Client: The target is single-stranded DNA-binding protein from Flavobacteriaceae: MKTLRNTVQLIGHVGEDPKSHRFENGMLVTRFSLATNEQFFKDGEKVQETQWHQLVAWAKQAELANKYISKGKEIAIKGKLTYRSYENEAGEKQYITEILVHEILLLGTSVVKQETI
The starting minibinder is: GLTVTPGFYEDDGKDYAAIYVIDEDGEQASAHEEADKSKPVKFTVKFDDGKEYTFEVSFKDGTYSARQLN

This is the structural model for those sequences.
Amino acid sequence: MKTLRNTVQLIGHVGEDPKSHRFENGMLVTRFSLATNEQFFKDGEKVQETQWHQLVAWAKQAELANKYISKGKEIAIKGKLTYRSYENEAGEKQYITEILVHEILLLGTSVVKQETI
Amino acid sequence: GLTVTPGFYEDDGKDYAAIYVIDEDGEQASAHEEADKSKPVKFTVKFDDGKEYTFEVSFKDGTYSARQLN
């Protein structure tokens, strides 16, 4: 895979619980949103900016998201940008950027306690 | 060859047609679009090697199918 052609890496928090749909052949698609937050200083004050990203996962990643991800869960993802358009009820063409998820890492998982010898 | 899964799902009160494609190297691509079951939907998916595949997804006899156009 040529990672520089179309690769996105994001860390953030899931918006609402993922929505999944299972096809006749058992294939699963799962859709959810991800909020990314950036903190920076402006004139000595903390400023936080939030951006929203639309994610689509299939197969194994869809199963993982459906089973383990809920509203507010912190995750890291790798995927690629995709673009589509649609017409709204007024007949106006709208454009959407979505991320086809390739990898998901669940964050905020409990740290495994190490036993002292 | 390509492994192709067409489908249809409802999300937030809207109906979507979708396609999920895996190539021989295991690379995935997908597309989806708000769609009416009564009409075929064309999808073009693009892989990292620059290859593009176009499919027509249709609903017939209670099932979804995909036909490769190129």

Consultant: Every structure and outcome here comes from computation rather than measurement.

Client: In the first round, should p.Glu27Asp + p.Tyr64Ala bind worse than the starting design?

Consultant: No, it is predicted to bind better, and it becomes the working design. On the binder's third strand, Glu27 only grazes target Lys80, whereas the shorter Asp27 forms a salt bridge with it. Binder position 64, on the sixth strand, has no stable target contact before or after. The charge pair plausibly helps, but neither replacement is tried alone.

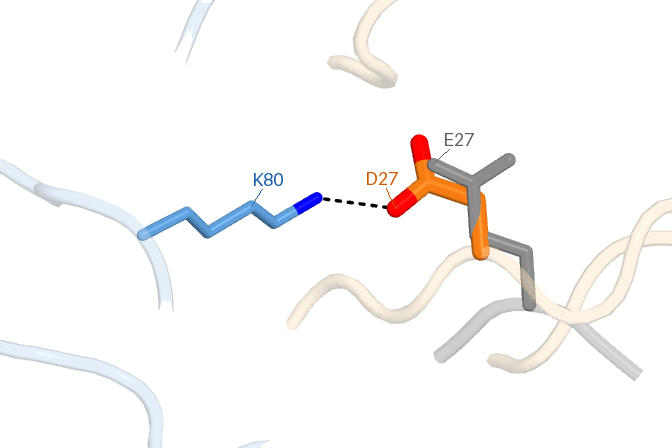
The p.Glu27Asp site beside target Lys80, with the old side chain gray, the new one orange and the target residue blue. Each close-up shows one of several predicted models, with close polar atoms joined by dashes; only those that persist from model to model count as bonds in the text.

Client: Is p.Asp48Ser enhancing, neutral or detrimental?

Consultant: Neutral in the prediction, so Asp48 stays. This binder loop residue forms a salt bridge with target Lys80, while uncharged serine merely brushes Lys80 and the target's N-terminal stretch. New contacts may compensate: binder Asp12 and Asp25 pair with target Lys19 and Lys2, and binder Gln28 hydrogen-bonds to the backbone of target Val101.

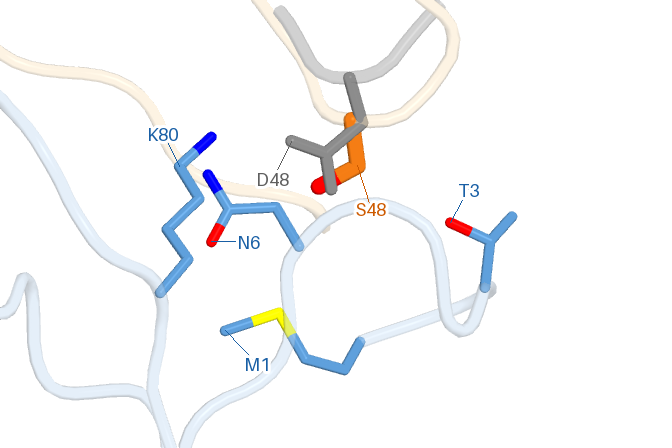
The p.Asp48Ser site with target Met1, Thr3, Asn6 and Lys80.

Client: True or false: p.Glu10Arg + p.His32Phe boosts affinity.

Consultant: False; predicted affinity goes down. Binder position 10, on the first strand, loses its backbone hydrogen bond to target His21. On the third strand, binder His32 hydrogen-bonds to target Arg31 and Arg84, which a phenylalanine side chain cannot do. The binder docks differently, with Phe32 against target Phe23, Glu24 and Asn25. Either replacement could be responsible.

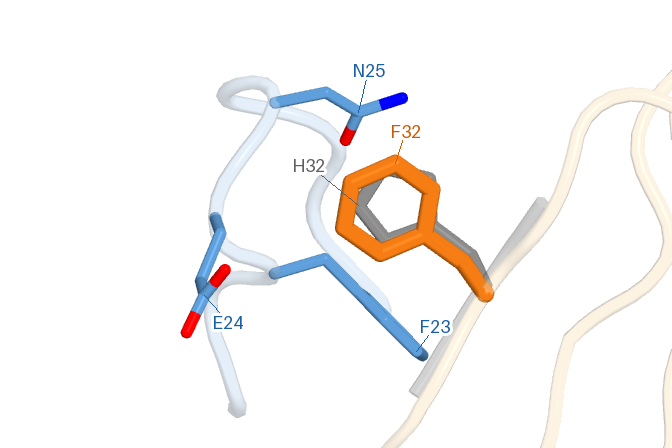
The p.His32Phe site with target Phe23, Glu24 and Asn25, the old binder overlaid on the new pose.

Client: Should p.Tyr20Leu count as a gain-of-binding variant?

Consultant: No, predicted binding falls sharply. Tyr20, on the binder's second strand, rests against target Met27 and Trp58. With leucine, no reliable pose emerges. A broad aromatic ring probably suits that methionine and indole surface in a way that hydrophobicity alone cannot match.

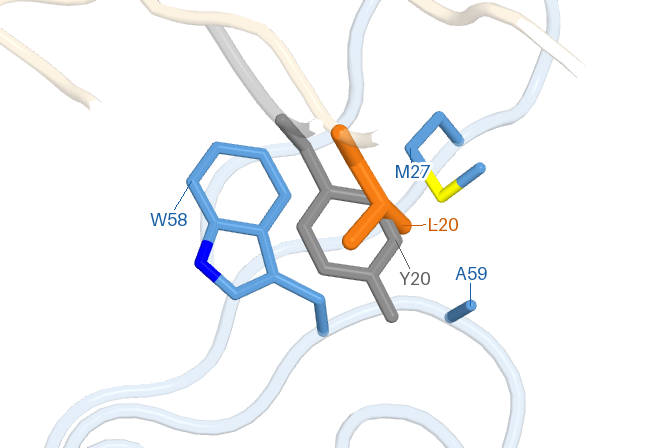
The p.Tyr20Leu site with target Met27, Trp58 and Ala59.

Client: Hypothetically, would p.Ala29Tyr make binding worse or better?

Consultant: Worse, as modelled. Either residue at this third-strand binder position only skims target Lys80 and Leu100, so the ring adds no real packing. Meanwhile, binder Asp27 loses its salt bridge to Lys80, which may explain the decline.

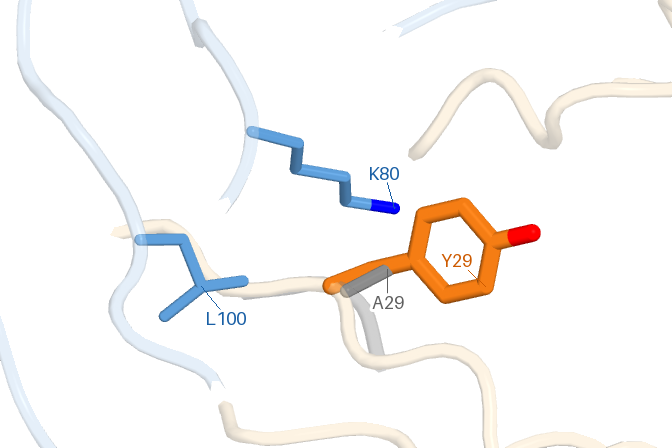
The p.Ala29Tyr site with target Lys80 and Leu100.

Client: Should p.Pro6Gln bind worse than the working design?

Consultant: No, it is predicted to bind about the same, and it is not kept. Pro6, on the binder's first strand, lightly touches target Phe23 and Asn25. Glutamine's amide hydrogen-bonds to target Arg84 and the backbone of Ser85, but in a different docking arrangement that brings no net advantage.

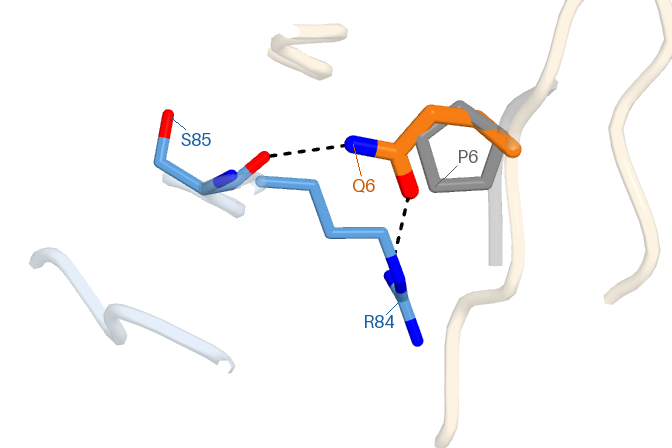
The p.Pro6Gln site with target Arg84 and Ser85, the old binder overlaid on the new pose.

Client: How would you classify p.Glu10Leu + p.Ala29Asn?

Consultant: Detrimental to predicted binding. The pose changes, binder Leu10 lacks Glu10's backbone hydrogen bond to target His21, and binder position 29 now grazes His21 instead of target Lys80 and Leu100. Since the lost bond uses the backbone, any side-chain effect on it is presumably indirect. This round cannot separate the two replacements.

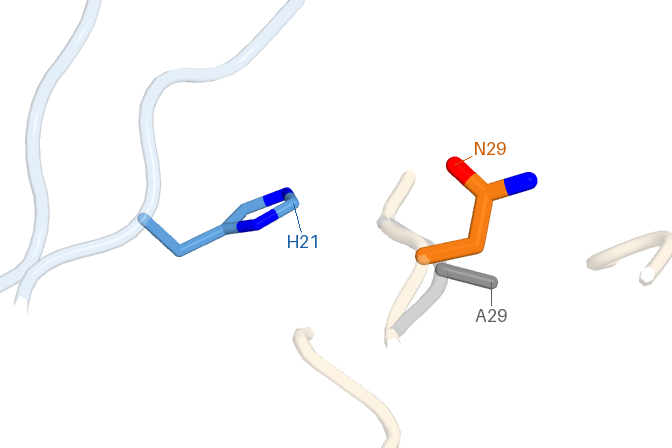
The p.Ala29Asn site with target His21, the old binder overlaid on the new pose.

Client: True or false: p.Asp11Asn + p.Tyr20Lys raises affinity.

Consultant: False; computed affinity drops steeply. Asp11, on the binder's first strand, lies against target Lys19 and His21 and forms a salt bridge with the lysine. Asparagine removes that negative charge, while binder Lys20 offers a charged, flexible chain where a ring meets target Met27 and Trp58. Both could hurt, and the variant has no dependable pose.

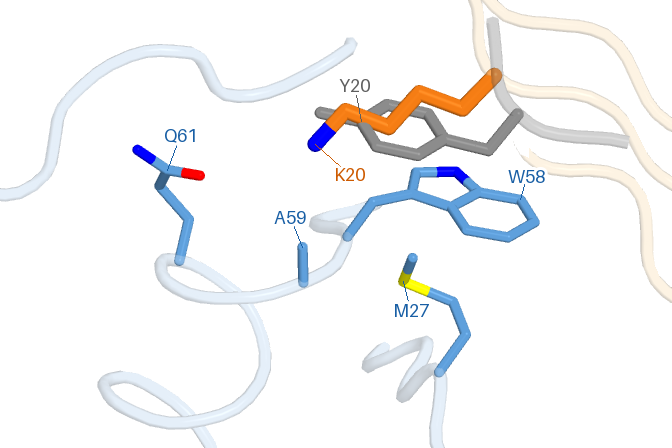
The p.Tyr20Lys site with target Met27, Trp58, Ala59 and Gln61.

Client: Is p.Gly7Val + p.Ser30Pro a gain-of-binding variant?

Consultant: No, a large loss is predicted. In the working design, binder Gly7 brushes target Phe23 and binder Ser30 sits against target Trp58; the variant cannot be placed with confidence. Proline lacks a backbone NH and may disturb the third strand, though valine's added bulk on the first could also matter.

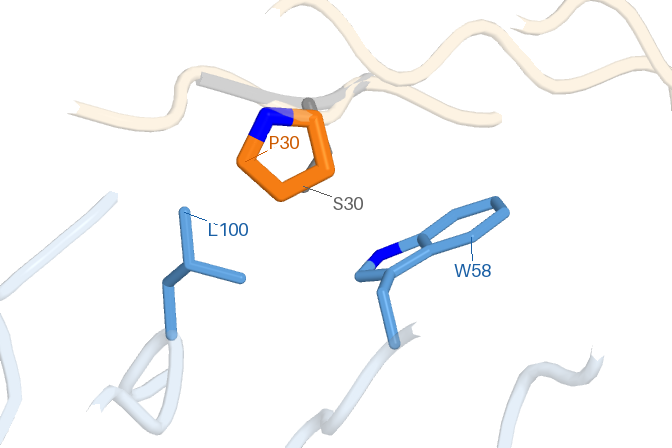
The p.Ser30Pro site with target Trp58 and Leu100, the variant overlaid on the earlier pose.

Client: Would p.Tyr20Ser make binding worse or better?

Consultant: Far worse, by prediction, with no trustworthy pose. Serine keeps a hydroxyl but gives up the ring that covers target Met27 and Trp58. As with leucine, this suggests the binder needs an aromatic surface here.

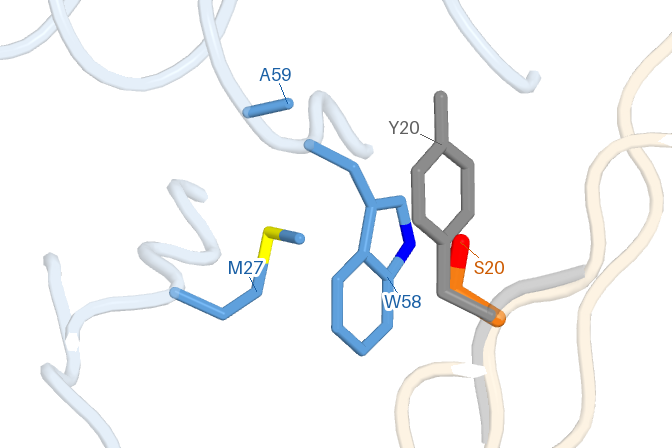
The p.Tyr20Ser site with target Met27, Trp58 and Ala59, the variant overlaid on the earlier pose.

Client: Should p.Ile22Leu bind worse than the working design?

Consultant: Yes, it is expected to bind far worse. Ile22, on the binder's second strand, has no lasting target contact, yet the leucine variant finds no convincing pose. The contacts do not explain this. Perhaps beta-branched isoleucine supports the binder's own sheet better.

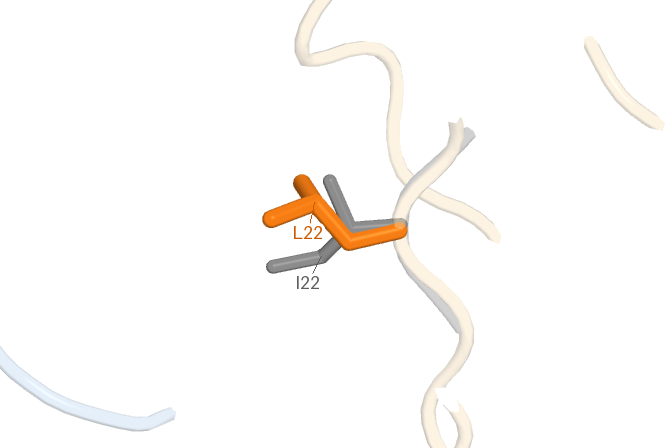
The p.Ile22Leu site, the variant overlaid on the earlier pose, with no target residue near enough to draw.

Client: Is p.Asp11Ala + p.Gly62Ala enhancing, neutral or detrimental?

Consultant: Detrimental, as computed. Binder Ala11 loses aspartate's salt bridge to target Lys19 and its packing against His21. The binder settles differently, with loop position 62 skimming target Tyr83 instead of Glu24. The missing charge is a plausible cause, although it is not isolated.

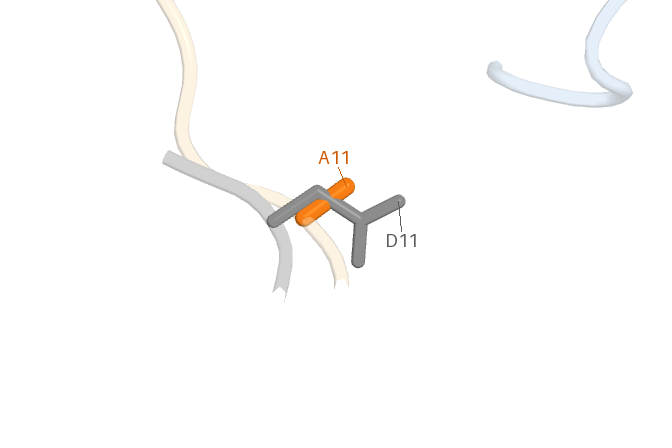
The p.Asp11Ala site, the old binder overlaid on the new pose, with no target residue near enough to draw.

Client: True or false: p.Pro6His boosts affinity.

Consultant: False; modelled affinity declines. Binder Pro6 makes glancing contact with target Phe23 and Asn25, and His6 only with Phe23. Binder Asp12 even gains a salt bridge to target Lys19, so the contacts leave this result unexplained.

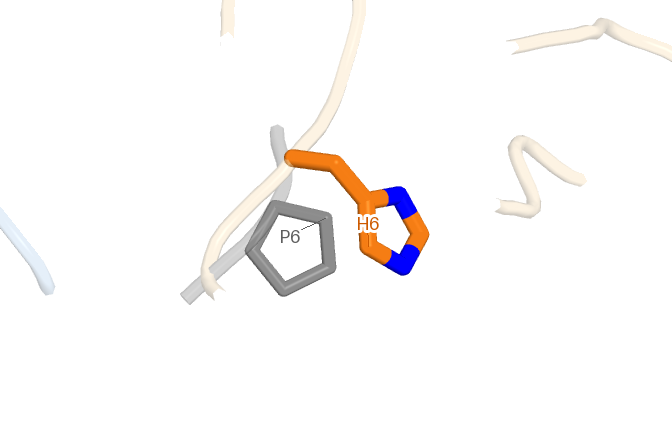
The p.Pro6His site, with no target residue near enough to draw.

Client: Does p.Gly7Met + p.Ala18Lys count as a gain of binding?

Consultant: No, it is predicted to lose binding. Ala18, on the binder's second strand, nestles against target Trp58. In the variant's altered pose, binder Lys18 has no stable contact and binder Met7 meets Trp58 instead. A long, charged side chain may fit alanine's spot poorly, but methionine could also drive the shift.

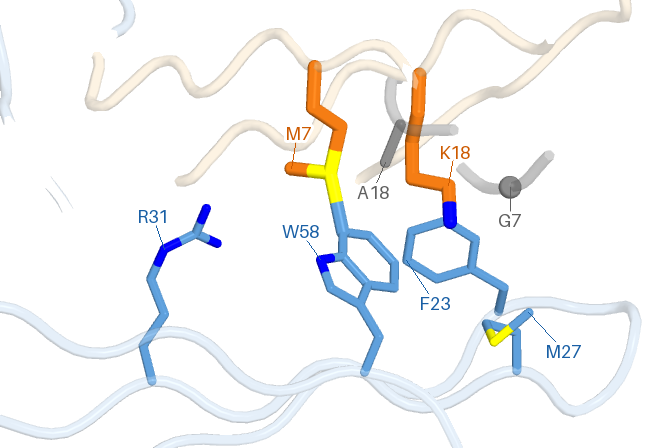
The p.Gly7Met + p.Ala18Lys sites with target Phe23, Met27, Arg31 and Trp58.

Client: Would p.Ser30Phe + p.His32Trp bind worse or better?

Consultant: Far worse, in the prediction. Binder Ser30 touches target Trp58, and binder His32 hydrogen-bonds to target Arg31 and Arg84. With both enlarged, no reliable pose remains. These mostly nonpolar rings may fit badly or leave polar target groups unsatisfied, but neither can be blamed individually.

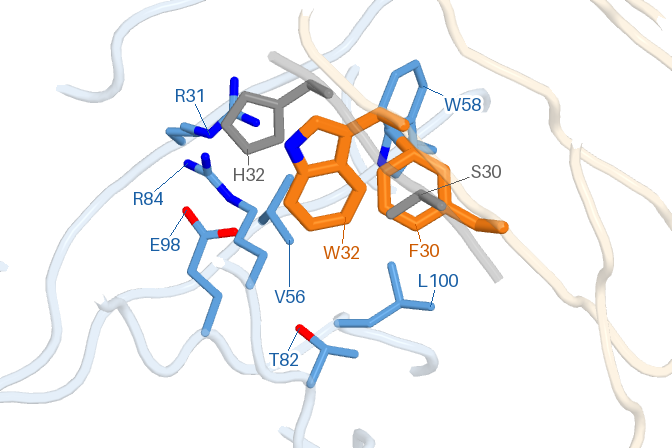
The p.Ser30Phe + p.His32Trp sites with target Arg31, Val56, Trp58, Thr82, Arg84, Glu98 and Leu100.

Client: Should p.His32Tyr bind worse than the working design?

Consultant: No, it is predicted to bind far better, and it is carried forward. Binder His32 hydrogen-bonds to target Arg31 and Arg84 but packs only against Arg84. Tyr32 lies against both arginines and target Glu98, and hydrogen-bonds to Arg84 and Glu98. Binder Gln28 also gains a hydrogen bond to the backbone of target Val101. A ring tipped with a hydroxyl seems to suit this charged patch, a combination that phenylalanine and tryptophan lack.

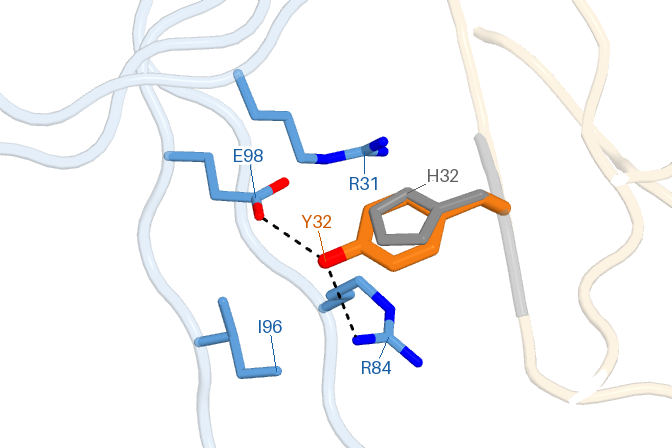
The p.His32Tyr site with target Arg31, Arg84, Ile96 and Glu98.

Client: How would you classify p.Tyr20Phe?

Consultant: Detrimental to computed affinity. Binder Phe20 still covers target Met27 and Trp58, but binder Gln28 loses its packing against target Leu100 and its bond to Val101. The decline is milder than with leucine or serine, suggesting that the ring does much of the work. The hydroxyl apparently helps too, though the contacts do not show how.

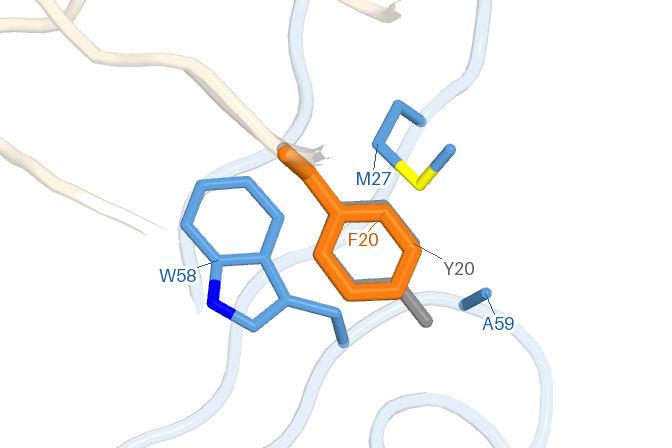
The p.Tyr20Phe site with target Met27, Trp58 and Ala59.

Client: True or false: p.Tyr9Leu raises affinity.

Consultant: False; predicted affinity falls greatly. Both residues at this first-strand binder position contact target His21 and Phe23. Binder Pro6, Phe8 and Asp11 gain hydrogen bonds to target Asn25, Glu24 and His21, respectively, while binder Gln28 loses its bond to target Val101. That hardly explains so large a drop; possibly the two target rings prefer an aromatic partner.

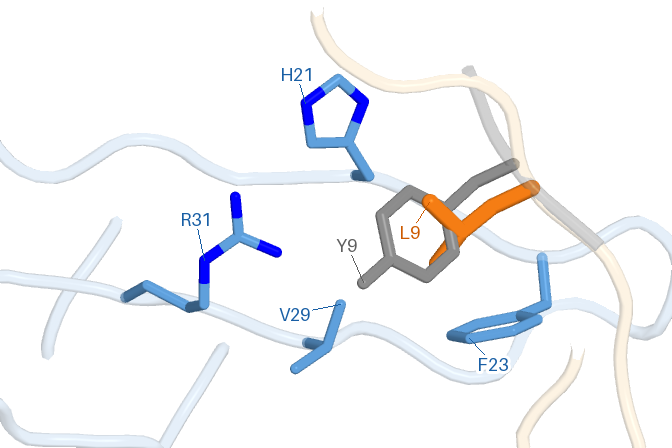
The p.Tyr9Leu site with target His21, Phe23, Val29 and Arg31.

Client: Is p.Ser30Tyr a gain-of-binding variant?

Consultant: Yes, it gains predicted binding and becomes the working design. Binder Ser30 touches and hydrogen-bonds to target Trp58 alone. Tyr30 spreads over target Val56, Trp58, Thr82 and Leu100, and hydrogen-bonds to Thr82 and Glu98. This apparently outweighs binder Ala18 losing target Trp58 and binder Gln28 losing target Leu100 and Val101. The earlier Phe30 came with Trp32, so that comparison does not isolate the hydroxyl.

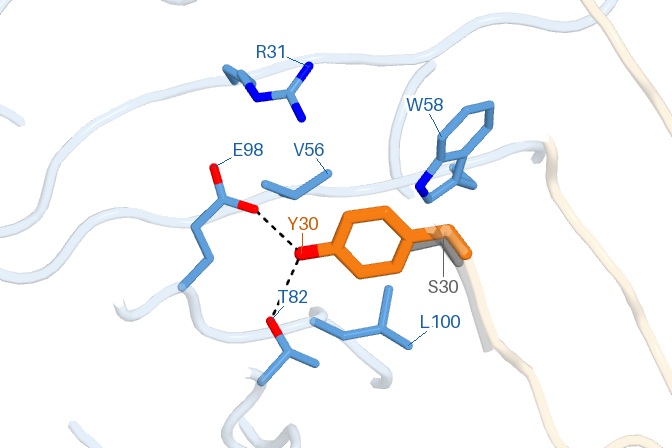
The p.Ser30Tyr site with target Arg31, Val56, Trp58, Thr82, Glu98 and Leu100.

Client: Which design is best overall?

Consultant: The one carrying p.Glu27Asp + p.Ser30Tyr + p.His32Tyr + p.Tyr64Ala, which has a confidently modelled interface and is predicted to bind far better than the start. Its sequence is: GLTVTPGFYEDDGKDYAAIYVIDEDGDQAYAYEEADKSKPVKFTVKFDDGKEYTFEVSFKDGTASARQLN

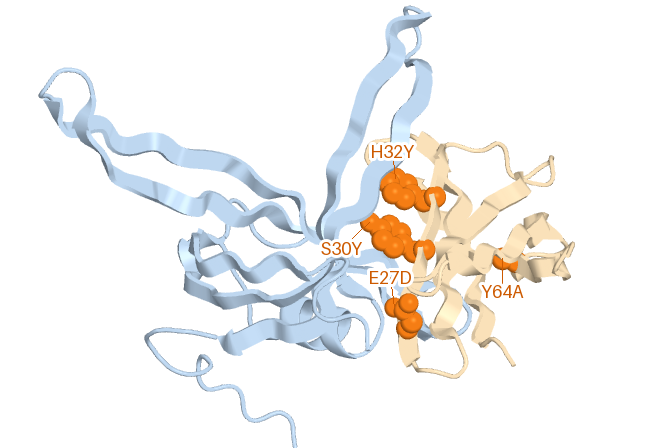
The whole final complex, with the target pale blue, the binder pale orange and side chains that differ from the start as orange spheres.

Client: What does this target want from a binder?

Consultant: The predictions favor tyrosines on the binder's strands, facing the target's sheet. Binder Tyr9 meets target His21 and Phe23, and binder Tyr20 covers target Met27 and Trp58. Binder Tyr30 and Tyr32 combine packing with hydrogen bonds, the former around target Trp58 and Thr82, the latter around target Arg31 and Arg84, and both reach target Glu98.

Around those rings, the favored design offers aspartates to the target's lysines: binder Asp11 to Lys19, and binder Asp27 and Asp48 to Lys80, although serine does about as well at 48. Binder Glu10, Gln28 and Ala64 add backbone hydrogen bonds to target His21, Lys80 and Glu24.

The predictions argue against leucine at binder positions 9 or 22, histidine at 6, tyrosine at 29, and giving up either the ring or the hydroxyl of Tyr20. Neutralizing Asp11, replacing Glu10, or introducing Lys18, Pro30, Phe30, Phe32 or Trp32 into the binder also looks unfavorable, though that evidence comes only from paired replacements.